Scientist: The target is a response regulator receiver and SARP domain protein, possibly just one domain of it: MGTTPELSKSISVRLFGMFEIRRNGALLAAADIGGCKPRHILEVLLLNLGSPVSKSRIIEILWGSSAGGGTTATLESYVCGIRRVIQPGDTRNGPLRTANGGYVLDPSLVDLDLWTFRRLVRDAGQADPRDAYAMLTEALRLSADPLLGSELASDWADEARTRLSAERVEAQVLAAETAVLLNRPTESVFWAQSAVACDPLNERAWTVLVTGYELSGLPAEGLSAYARCRRIFDRDLGCAPGPALQAAHLRLLRRRAEADVELTEALAALLYLGESMKGTRHGQEPGADPVFTRENAGRILDSFLQRARAAV

The starting design is a 69-residue minibinder: DEEKKEDFEKLTSIFKELLEITKENGNKEKYEIMIEIIFAIIEMAKDDVDDEEFKKFARDFYRKYEARR

The two are predicted to dock like this:
């Protein structure tokens, strides 16, 4: 009468980088699995972990136009060989099952790094910032090597890698945004730089990059990043960056102008008019300097212009 | 509305005058900072302003400003 053991994964698979599979903790050699075709079959099933893949679909993916009358039997023979290696003596209850005219890997019996990556990113969205950052950075560490690195020449693997690349950019943006919330701006810049390198049209990535530079006390780098983003968006999208990024840009410019004492009053007047333009009756916000009115701001700016002309 | 239009016209006037003042090369870097700030303010306001002439004006000045570099 012992206690029921916790469910344990019977196989553990790495798809990030070179293919690697363990049964009960022991590494299975490539020769044990039977070469490229058995590996490819496993990889197709792992990319669809928990979802049956029909025999005809597997044949289409892995044999394509070279499929013939004996190809189904060949696939069945490979699957038989795979079962002997990953589930010896356990044909009915092992991880590789026959279902719906095809095959499925049982997710309750398979520990897959790709599945762990996706779970970590999903769970980070529900966690507080400290836990979320840990989950996101672990997901990004797990996925550092290319998905299906053993299959870099294979077209069927390219689609999976393209999809993962988008998932990684989202994780990088989330990590950068979370690092801002945790007051870790250097780490935020790191993740945001990685994200814009992969997807230079990702506005969220640019926004958190500029914000990260601002919080790091690196306004020149922030201004340079904004200029790069604006150039790319104009060239490739025909538009300017959105409101959050424009606001970050203005904050960096203000910081630069505040270093010059001669500009202080003129800057305050410009910002007053800018806030007035954004909304009706914005002249009297809580904490606003009560000396500013539209007329006062105008006089300050006219005086600034007169001094600027005289200095020429 | 009328007040927003007046504020826009004031900022645009200041922007144009600073551009004229800075035409002499290399003299007044602080005025270029103020030009950049006015441009950023106008750019942020163009999405909130229902004025096609303003939107065209902001695009034309942005391209001239960027090309100056």
């Amino acid at each position: 009468m012992g206690t029921t053991p916790e469910l344990s994964k019977s196989i553990s698979v790495r798809l990030f980088g070179m293919f690697e599979i363990r049964r009960n903790g022991a590494l299975l050699a490539a020769a044990d699995i039977g070469g490229c075709k058995p590996r490819h079959i496993l990889e197709v099933l792992l990319l669809n972990l928990g979802s049956p893949v029909s025999k005809s679909r597997i044949i289409e993916i892995l044999w394509g136009s070279s499929a013939g009358g004996g190809t189904t039997a060949t696939l069945e023979s490979y699957v038989c060989g795979i079962r002997r290696v990953i589930q010896p003596g356990d044909t009915r209850n092992g991880p590789l099952r026959t279902a719906n005219g095809g095959y499925v890997l049982d997710p309750s019996l398979v520990d897959l790094d790709l599945w762990t990556f996706r779970r970590l990113v999903r769970d980070a969205g529900q966690a507080d910032p400290r836990d979320a950052y840990a989950m996101l950075t672990e997901a990004l560490r797990l996925s550092a090597d290319p998905l299906l690195g053993s299959e870099l020449a294979s077209d069927w693997a390219d689609e999976a890698r393209t999809r993962l690349s988008a998932e990684r950019v989202e994780a990088q943006v989330l990590a950068a945004e979370t690092a801002v919330l945790l007051n870790r701006p250097t780490e935020s810049v790191f993740w945001a730089q990685s994200a814009v390198a992969c997807d230079p049209l990702n506005e969220r990535a640019w926004t958190v990059l500029v914000t990260g530079y601002e919080l790091s006390g690196l306004p020149a780098e922030g201004l340079s990043a904004y200029a790069r983003c604006r150039r790319i968006f104009d060239r490739d999208l025909g538009c300017a960056p959105g409101p959050a990024l424009q606001a970050a840009h203005l904050r960096l410019l203000r910081r630069r102008a505040e270093a010059d004492v001669e500009l202080t009053e003129a800057l305050a007047a410009l910002l007053y008019l800018g806030e007035s333009m954004k909304g009706t009756r914005h002249g009297q916000e809580p904490g606003a300097d009560p000396v500013f009115t539209r007329e006062n701001a105008g006089r300050i700016l006219d005086s600034f212009l007169q001094r600027a002309r005289a200095a020429v | 509305d009328e007040e927003k239009k007046e504020d826009f016209e004031k900022l645009t006037s200041i922007f144009k005058e600073l551009l004229e003042i800075t035409k002499e090369n290399g003299n007044k870097e602080k005025y270029e900072i103020m030009i950049e700030i006015i441009f950023a303010i106008i750019e942020m306001a163009k999405d909130d302003v229902d004025d096609e002439e303003f939107k065209k004006f902001a695009r034309d000045f942005y391209r001239k400003y960027e090309a100056r570099r």

How does it sit?

Colleague: Mainly on its first two helices. Binder Leu11, Leu18, Met34 and Ile37 meet a hydrophobic surface that includes target Leu263, Leu267, Leu270, Met277 and Phe304, with salt bridges around the edges. All structures and binding outcomes here are computed, with no measurements behind them. Each variant is compared with its parent, the best design so far.

Scientist: Would E3R with M34K make it bind any differently?

Colleague: Yes, far more weakly, by prediction. In the parent, binder Glu3 pairs with target Arg294, and Met34 nestles among target Leu263, Ala266, Leu270 and Phe304. The variant has no reliable placement. Burying lysine's charge in that greasy patch is a plausible cause, though neither mutation is tested alone.

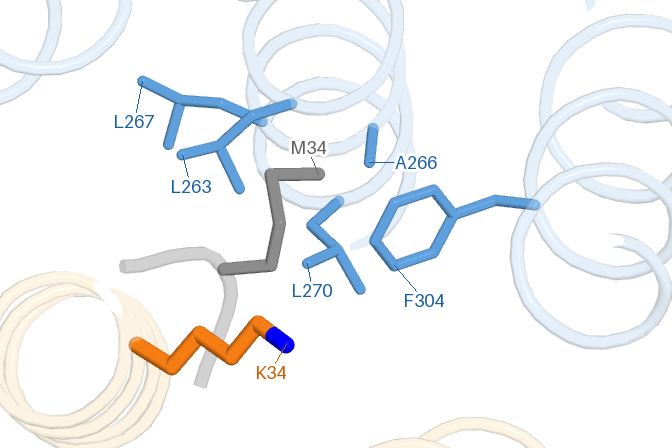
M34K near target Leu263, Leu270 and Phe304, with the old side chain gray, the new one orange and target residues blue. The close-ups each come from a single predicted structure, whose polar contacts are dashed; the discussion ignores those that don't recur across predictions.

Scientist: I'm worried E17G, I33K, E36K and Y62H might wreck binding. Should I be?

Colleague: Yes, binding is predicted to worsen greatly. Binder Glu17 normally pairs with target Arg309, while binder Ile33, Glu36 and Tyr62 touch target Arg256, Leu253 and Arg230, respectively. The new arrangement is uncertain, but lysines may be repelled by this arginine-rich surface, and glycine may loosen the first helix.

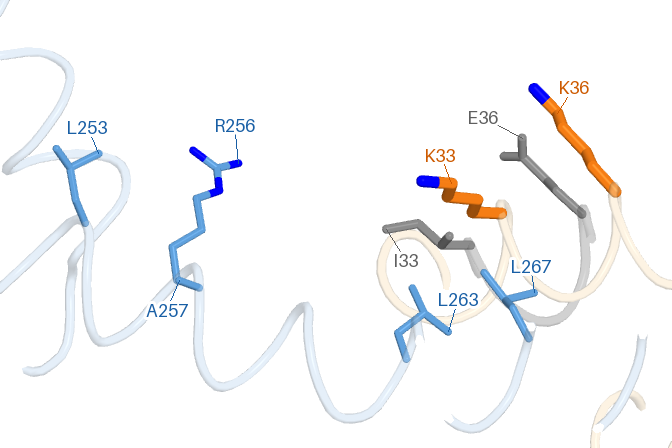
I33K and E36K beside target Leu253, Arg256 and Ala257.

Scientist: Do L11V, A40G, A45E and K46Y render the binder less effective?

Colleague: Yes, much less effective in the prediction, with no trustworthy bound structure. Binder Leu11 and Ala45 both lean on target Met277 in the parent. Shortening one and charging the other could spoil that packing, outweighing any relief from removing binder Lys46 near target Arg230.

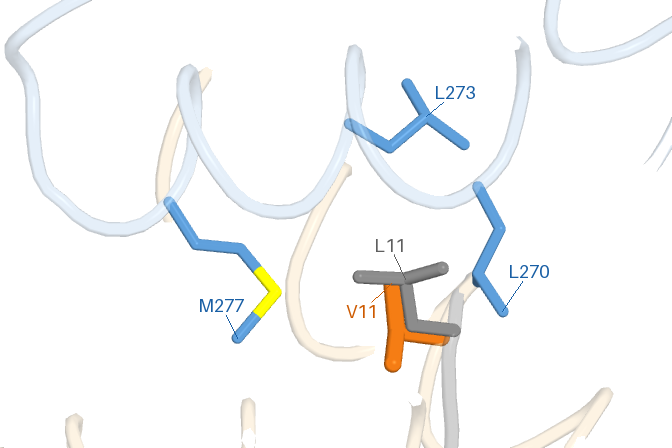
L11V with target Leu270, Leu273 and Met277.

Scientist: How do D7Q and I38W change affinity?

Colleague: They probably lower it, according to the modelling. Binder Asp7 has a salt bridge to target Arg294 and a hydrogen bond to target Ser276, while binder Ile38 meets target Leu270. Glutamine lacks the charge and tryptophan may be too bulky, but the variant's position is too uncertain to tell.

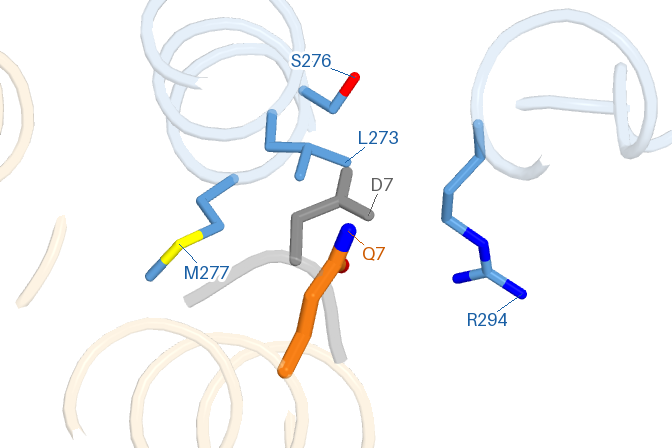
D7Q among target Leu273, Ser276, Met277 and Arg294.

Scientist: Does E36Q bring about stronger binding than the parent's?

Colleague: No, predicted binding is about the same. Either side chain rests against target Leu253, suggesting that this contact doesn't need the charge. The starting design remains the parent.

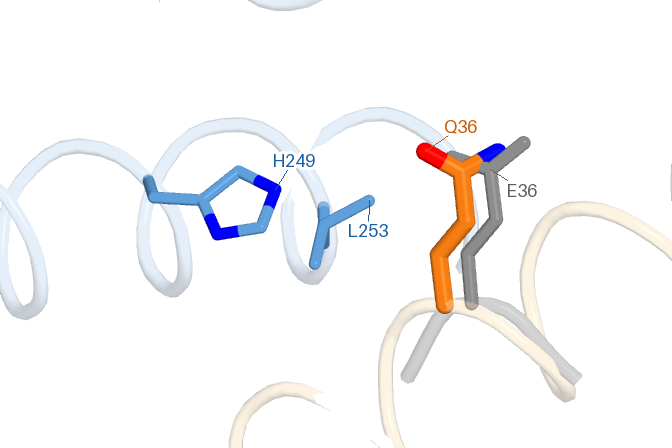
E36Q next to target His249 and Leu253.

Scientist: Would K30R with D48E leave it binding any differently?

Colleague: Yes, it is predicted to bind more strongly. Binder Lys30 pairs with target Glu262 and touches Leu263; arginine's broader charged group keeps both and also reaches target Asp260 and Phe304. Binder Asp48 has no lasting partner, whereas the longer Glu48 meets target Met277 and Lys278. Elsewhere, binder Glu36 and Glu66 gain salt bridges to target Arg230, while binder Glu3 loses its own. Either mutation could be responsible, and both enter the new parent.

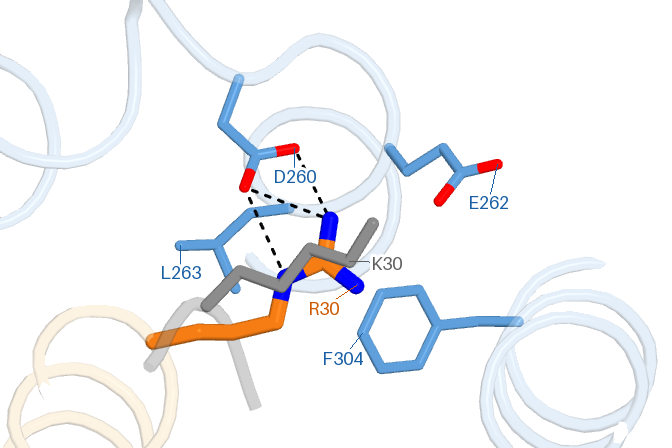
K30R with target Asp260, Glu262, Leu263 and Phe304.

Scientist: Should I worry that F39E might wreck binding?

Colleague: Yes, predicted binding falls sharply. Binder Phe39 lies against target Arg230 in the parent. Glutamate might seem a natural partner for arginine, yet no dependable complex emerges. The ring probably supplies packing that a charge cannot replace.

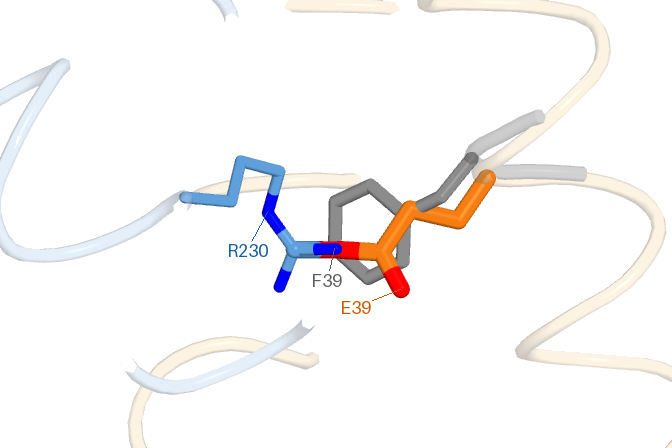
F39E beside target Arg230.

Scientist: Do N25Q, E29D, E36R and E48F make the binder less effective?

Colleague: Yes, far less effective, as computed. In the parent, binder Asn25 touches target Val312, Glu29 pairs with target Arg256, Glu36 engages target Arg230 and His249, and Glu48 meets target Lys278. The variant's contacts are unresolved, but reversing the charge at 36 could turn attraction into repulsion.

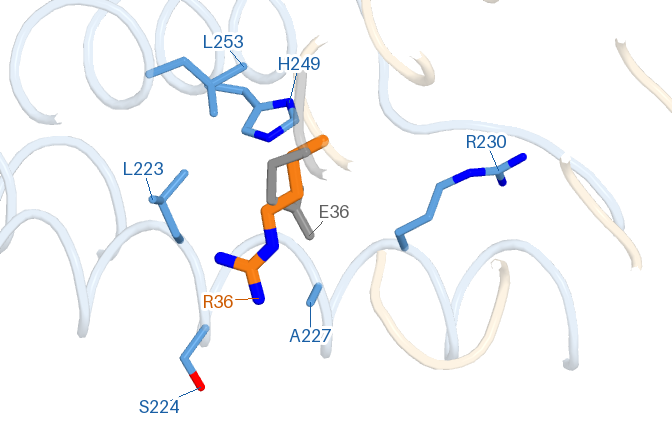
E36R near target Arg230, His249 and Leu253.

Scientist: What do E6Q, E43M, K46R and R69L do to affinity?

Colleague: They are expected to lower it. Binder Gln6 loses glutamate's salt bridge to target Arg294, and Met43 gives up a hydrogen bond to target Tyr226 and contact with Ala240. Binder Arg46 and Leu69 only graze the target, and Glu66 loses its pairing with target Arg230. The lost polar contacts may explain the decline.

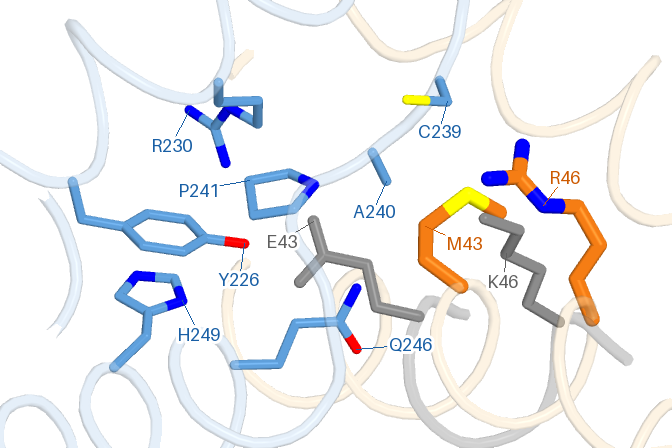
E43M and K46R with target Tyr226, Arg230 and Ala240.

Scientist: Do I21F and M44Y bring about stronger binding?

Colleague: No, modelled binding weakens greatly. Binder Ile21 touches target Leu305, Ala308 and Arg309, but phenylalanine keeps only Ala308. Binder Tyr44 trades methionine's contact with target Leu250 for a hydrogen bond to target Glu275. The rigid rings may fit poorly, though these changes don't fully explain so large a drop.

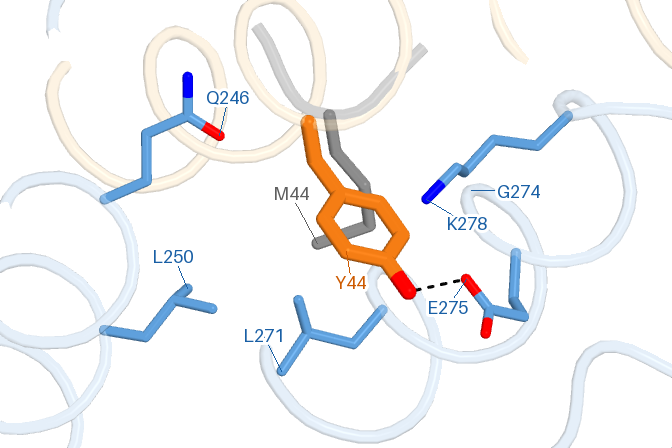
M44Y among target Leu250, Gly274, Glu275 and Lys278.

Scientist: Would A40H alone make any difference to binding?

Colleague: Yes, it strengthens predicted binding. Binder Ala40 only brushes target His249, Leu250 and Leu253. Histidine settles against these and target Gln246, and hydrogen-bonds to His249, apparently filling a partly polar hollow. Binder Ile41 also gains target Leu271, and Glu43 gains a salt bridge to target Arg230. This variant becomes the parent.

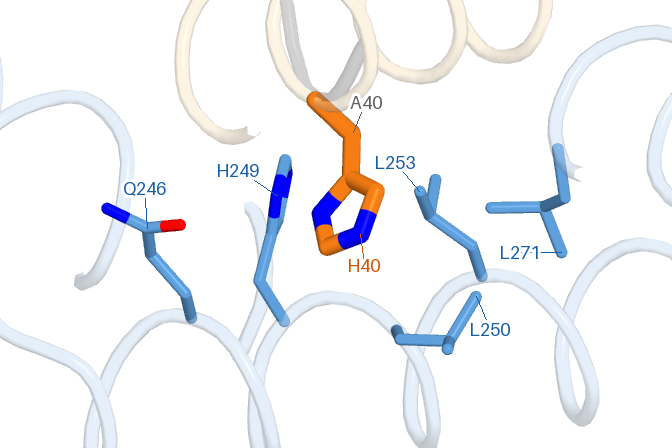
A40H with target Gln246, His249, Leu250 and Leu253.

Scientist: I'm worried about I21A, I33L, F39Y and A45L together. Should I be?

Colleague: No, they are predicted to enhance binding. Binder Ala45 scarcely reaches target Lys278, whereas leucine lies against target Gly274, Met277 and Lys278. Binder Leu33 keeps target Arg256 and Leu263, and Tyr39 keeps a ring against target Arg230. Binder Ala21 retains only glancing contact with target Ala308 and Arg309. Added packing at 45 may drive the gain, but nothing isolates it. All four mutations carry forward.

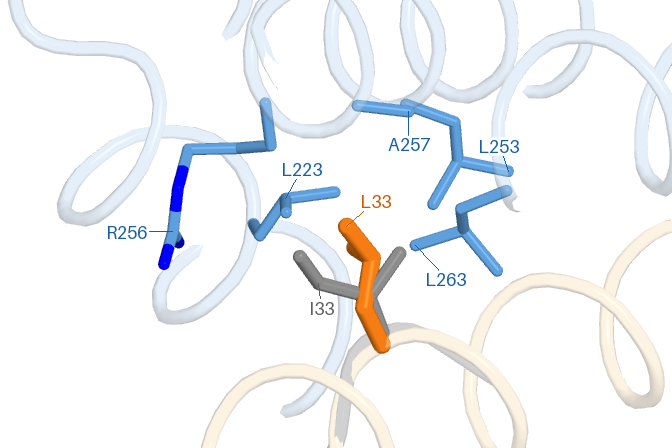
I33L near target Arg256 and Leu263.

Scientist: Do A21V, N25M, I41F and M44V render it less effective?

Colleague: Yes, computed binding is much weaker, with no convincing placement. The parent's Asn25 hydrogen-bonds to the backbone of target Ala308, which methionine's side chain cannot replicate. Phenylalanine may crowd target Leu270 and Leu271, where binder Ile41 fits, and valine may fall short of target Gly274, Glu275 and Lys278, which binder Met44 reaches.

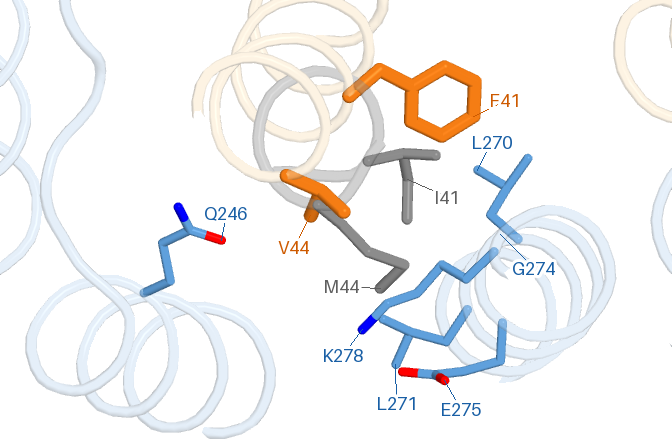
I41F and M44V, with the variant laid onto the parent's pose, near target Leu270, Leu271, Glu275 and Lys278.

Scientist: How do D7E, L33N, E36D and E43Y change affinity?

Colleague: They are predicted to lower it steeply. In the parent, binder Glu36 and Glu43 both pair with target Arg230 and hydrogen-bond to target His249 and Tyr226, respectively. Shortening one and neutralizing the other could unravel that network, while binder Asn33 would put a polar group beside target Leu263. Without a credible bound structure, these remain inferences.

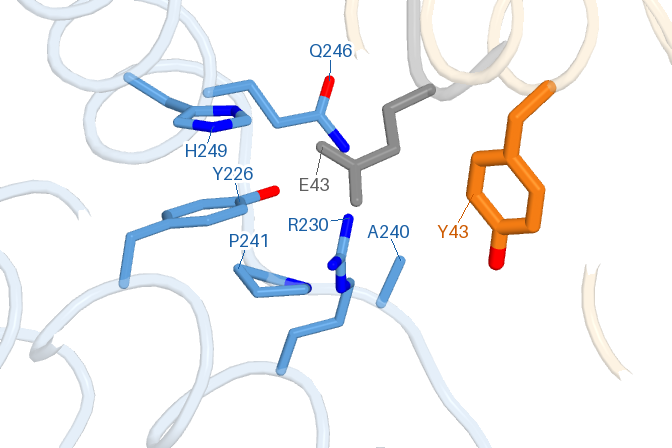
E43Y beside target Tyr226, Arg230 and Ala240.

Scientist: Do L11M, I37L, E43A and E66Y give stronger binding than the parent's?

Colleague: No, predicted binding weakens. Binder Ala43 loses glutamate's bonds to target Tyr226 and Arg230. Binder Leu37 keeps target Leu267 but swaps Leu253 and Leu263 for Leu270 and Leu271, and binder His40, Ile41 and Leu45 each lose some packing. Those losses seem to outweigh binder Met11 reaching target Leu273; binder Tyr66 simply keeps contact with target Arg231.

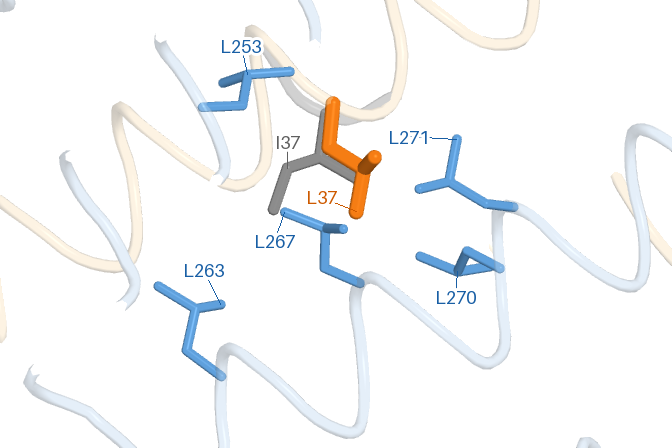
I37L among target Leu253, Leu263, Leu267, Leu270 and Leu271.

Scientist: Which design comes out best overall?

Colleague: The one carrying I21A, K30R, I33L, F39Y, A40H, A45L and D48E, predicted to bind far better than the start: DEEKKEDFEKLTSIFKELLEATKENGNKERYELMIEIIYHIIEMLKDEVDDEEFKKFARDFYRKYEARR

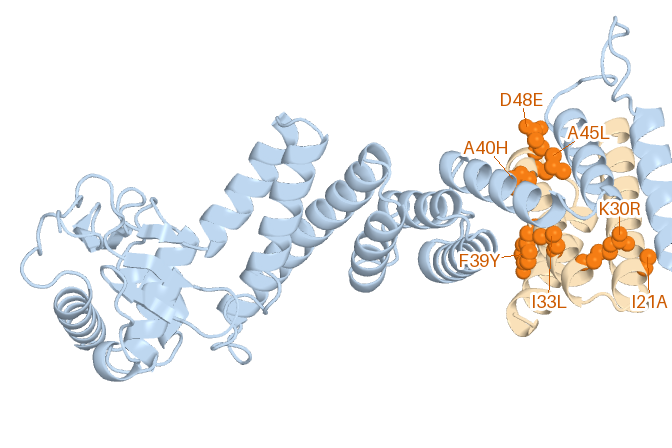
The final complex, with the target pale blue, the binder pale orange and side chains that differ from the start as orange spheres.

Scientist: So what does this target want from a binder?

Colleague: The predictions favor a hydrophobic center, with binder Leu11, Leu18, Leu33, Met34, Ile37 and Ile41 covering the target's leucines, Met277 and Phe304, and binder Met44, Leu45 and Glu48 reaching toward target Lys278. Single mutations support histidine at binder position 40 and an aromatic ring over glutamate at 39. Around the rim, they favor complementary charges: binder Arg30 facing target Asp260 and Glu262, Asp7 facing target Arg294, Glu17 facing target Arg309, and Glu36 and Glu43 facing target Arg230, although glutamine at 36 is tolerated in the starting design.

They disfavor positive charge at binder positions 33, 34 and 36, replacing Glu43, and bulky rings at 21, 38, 41 and 44. Those warnings come from combined mutations, so each is tentative on its own.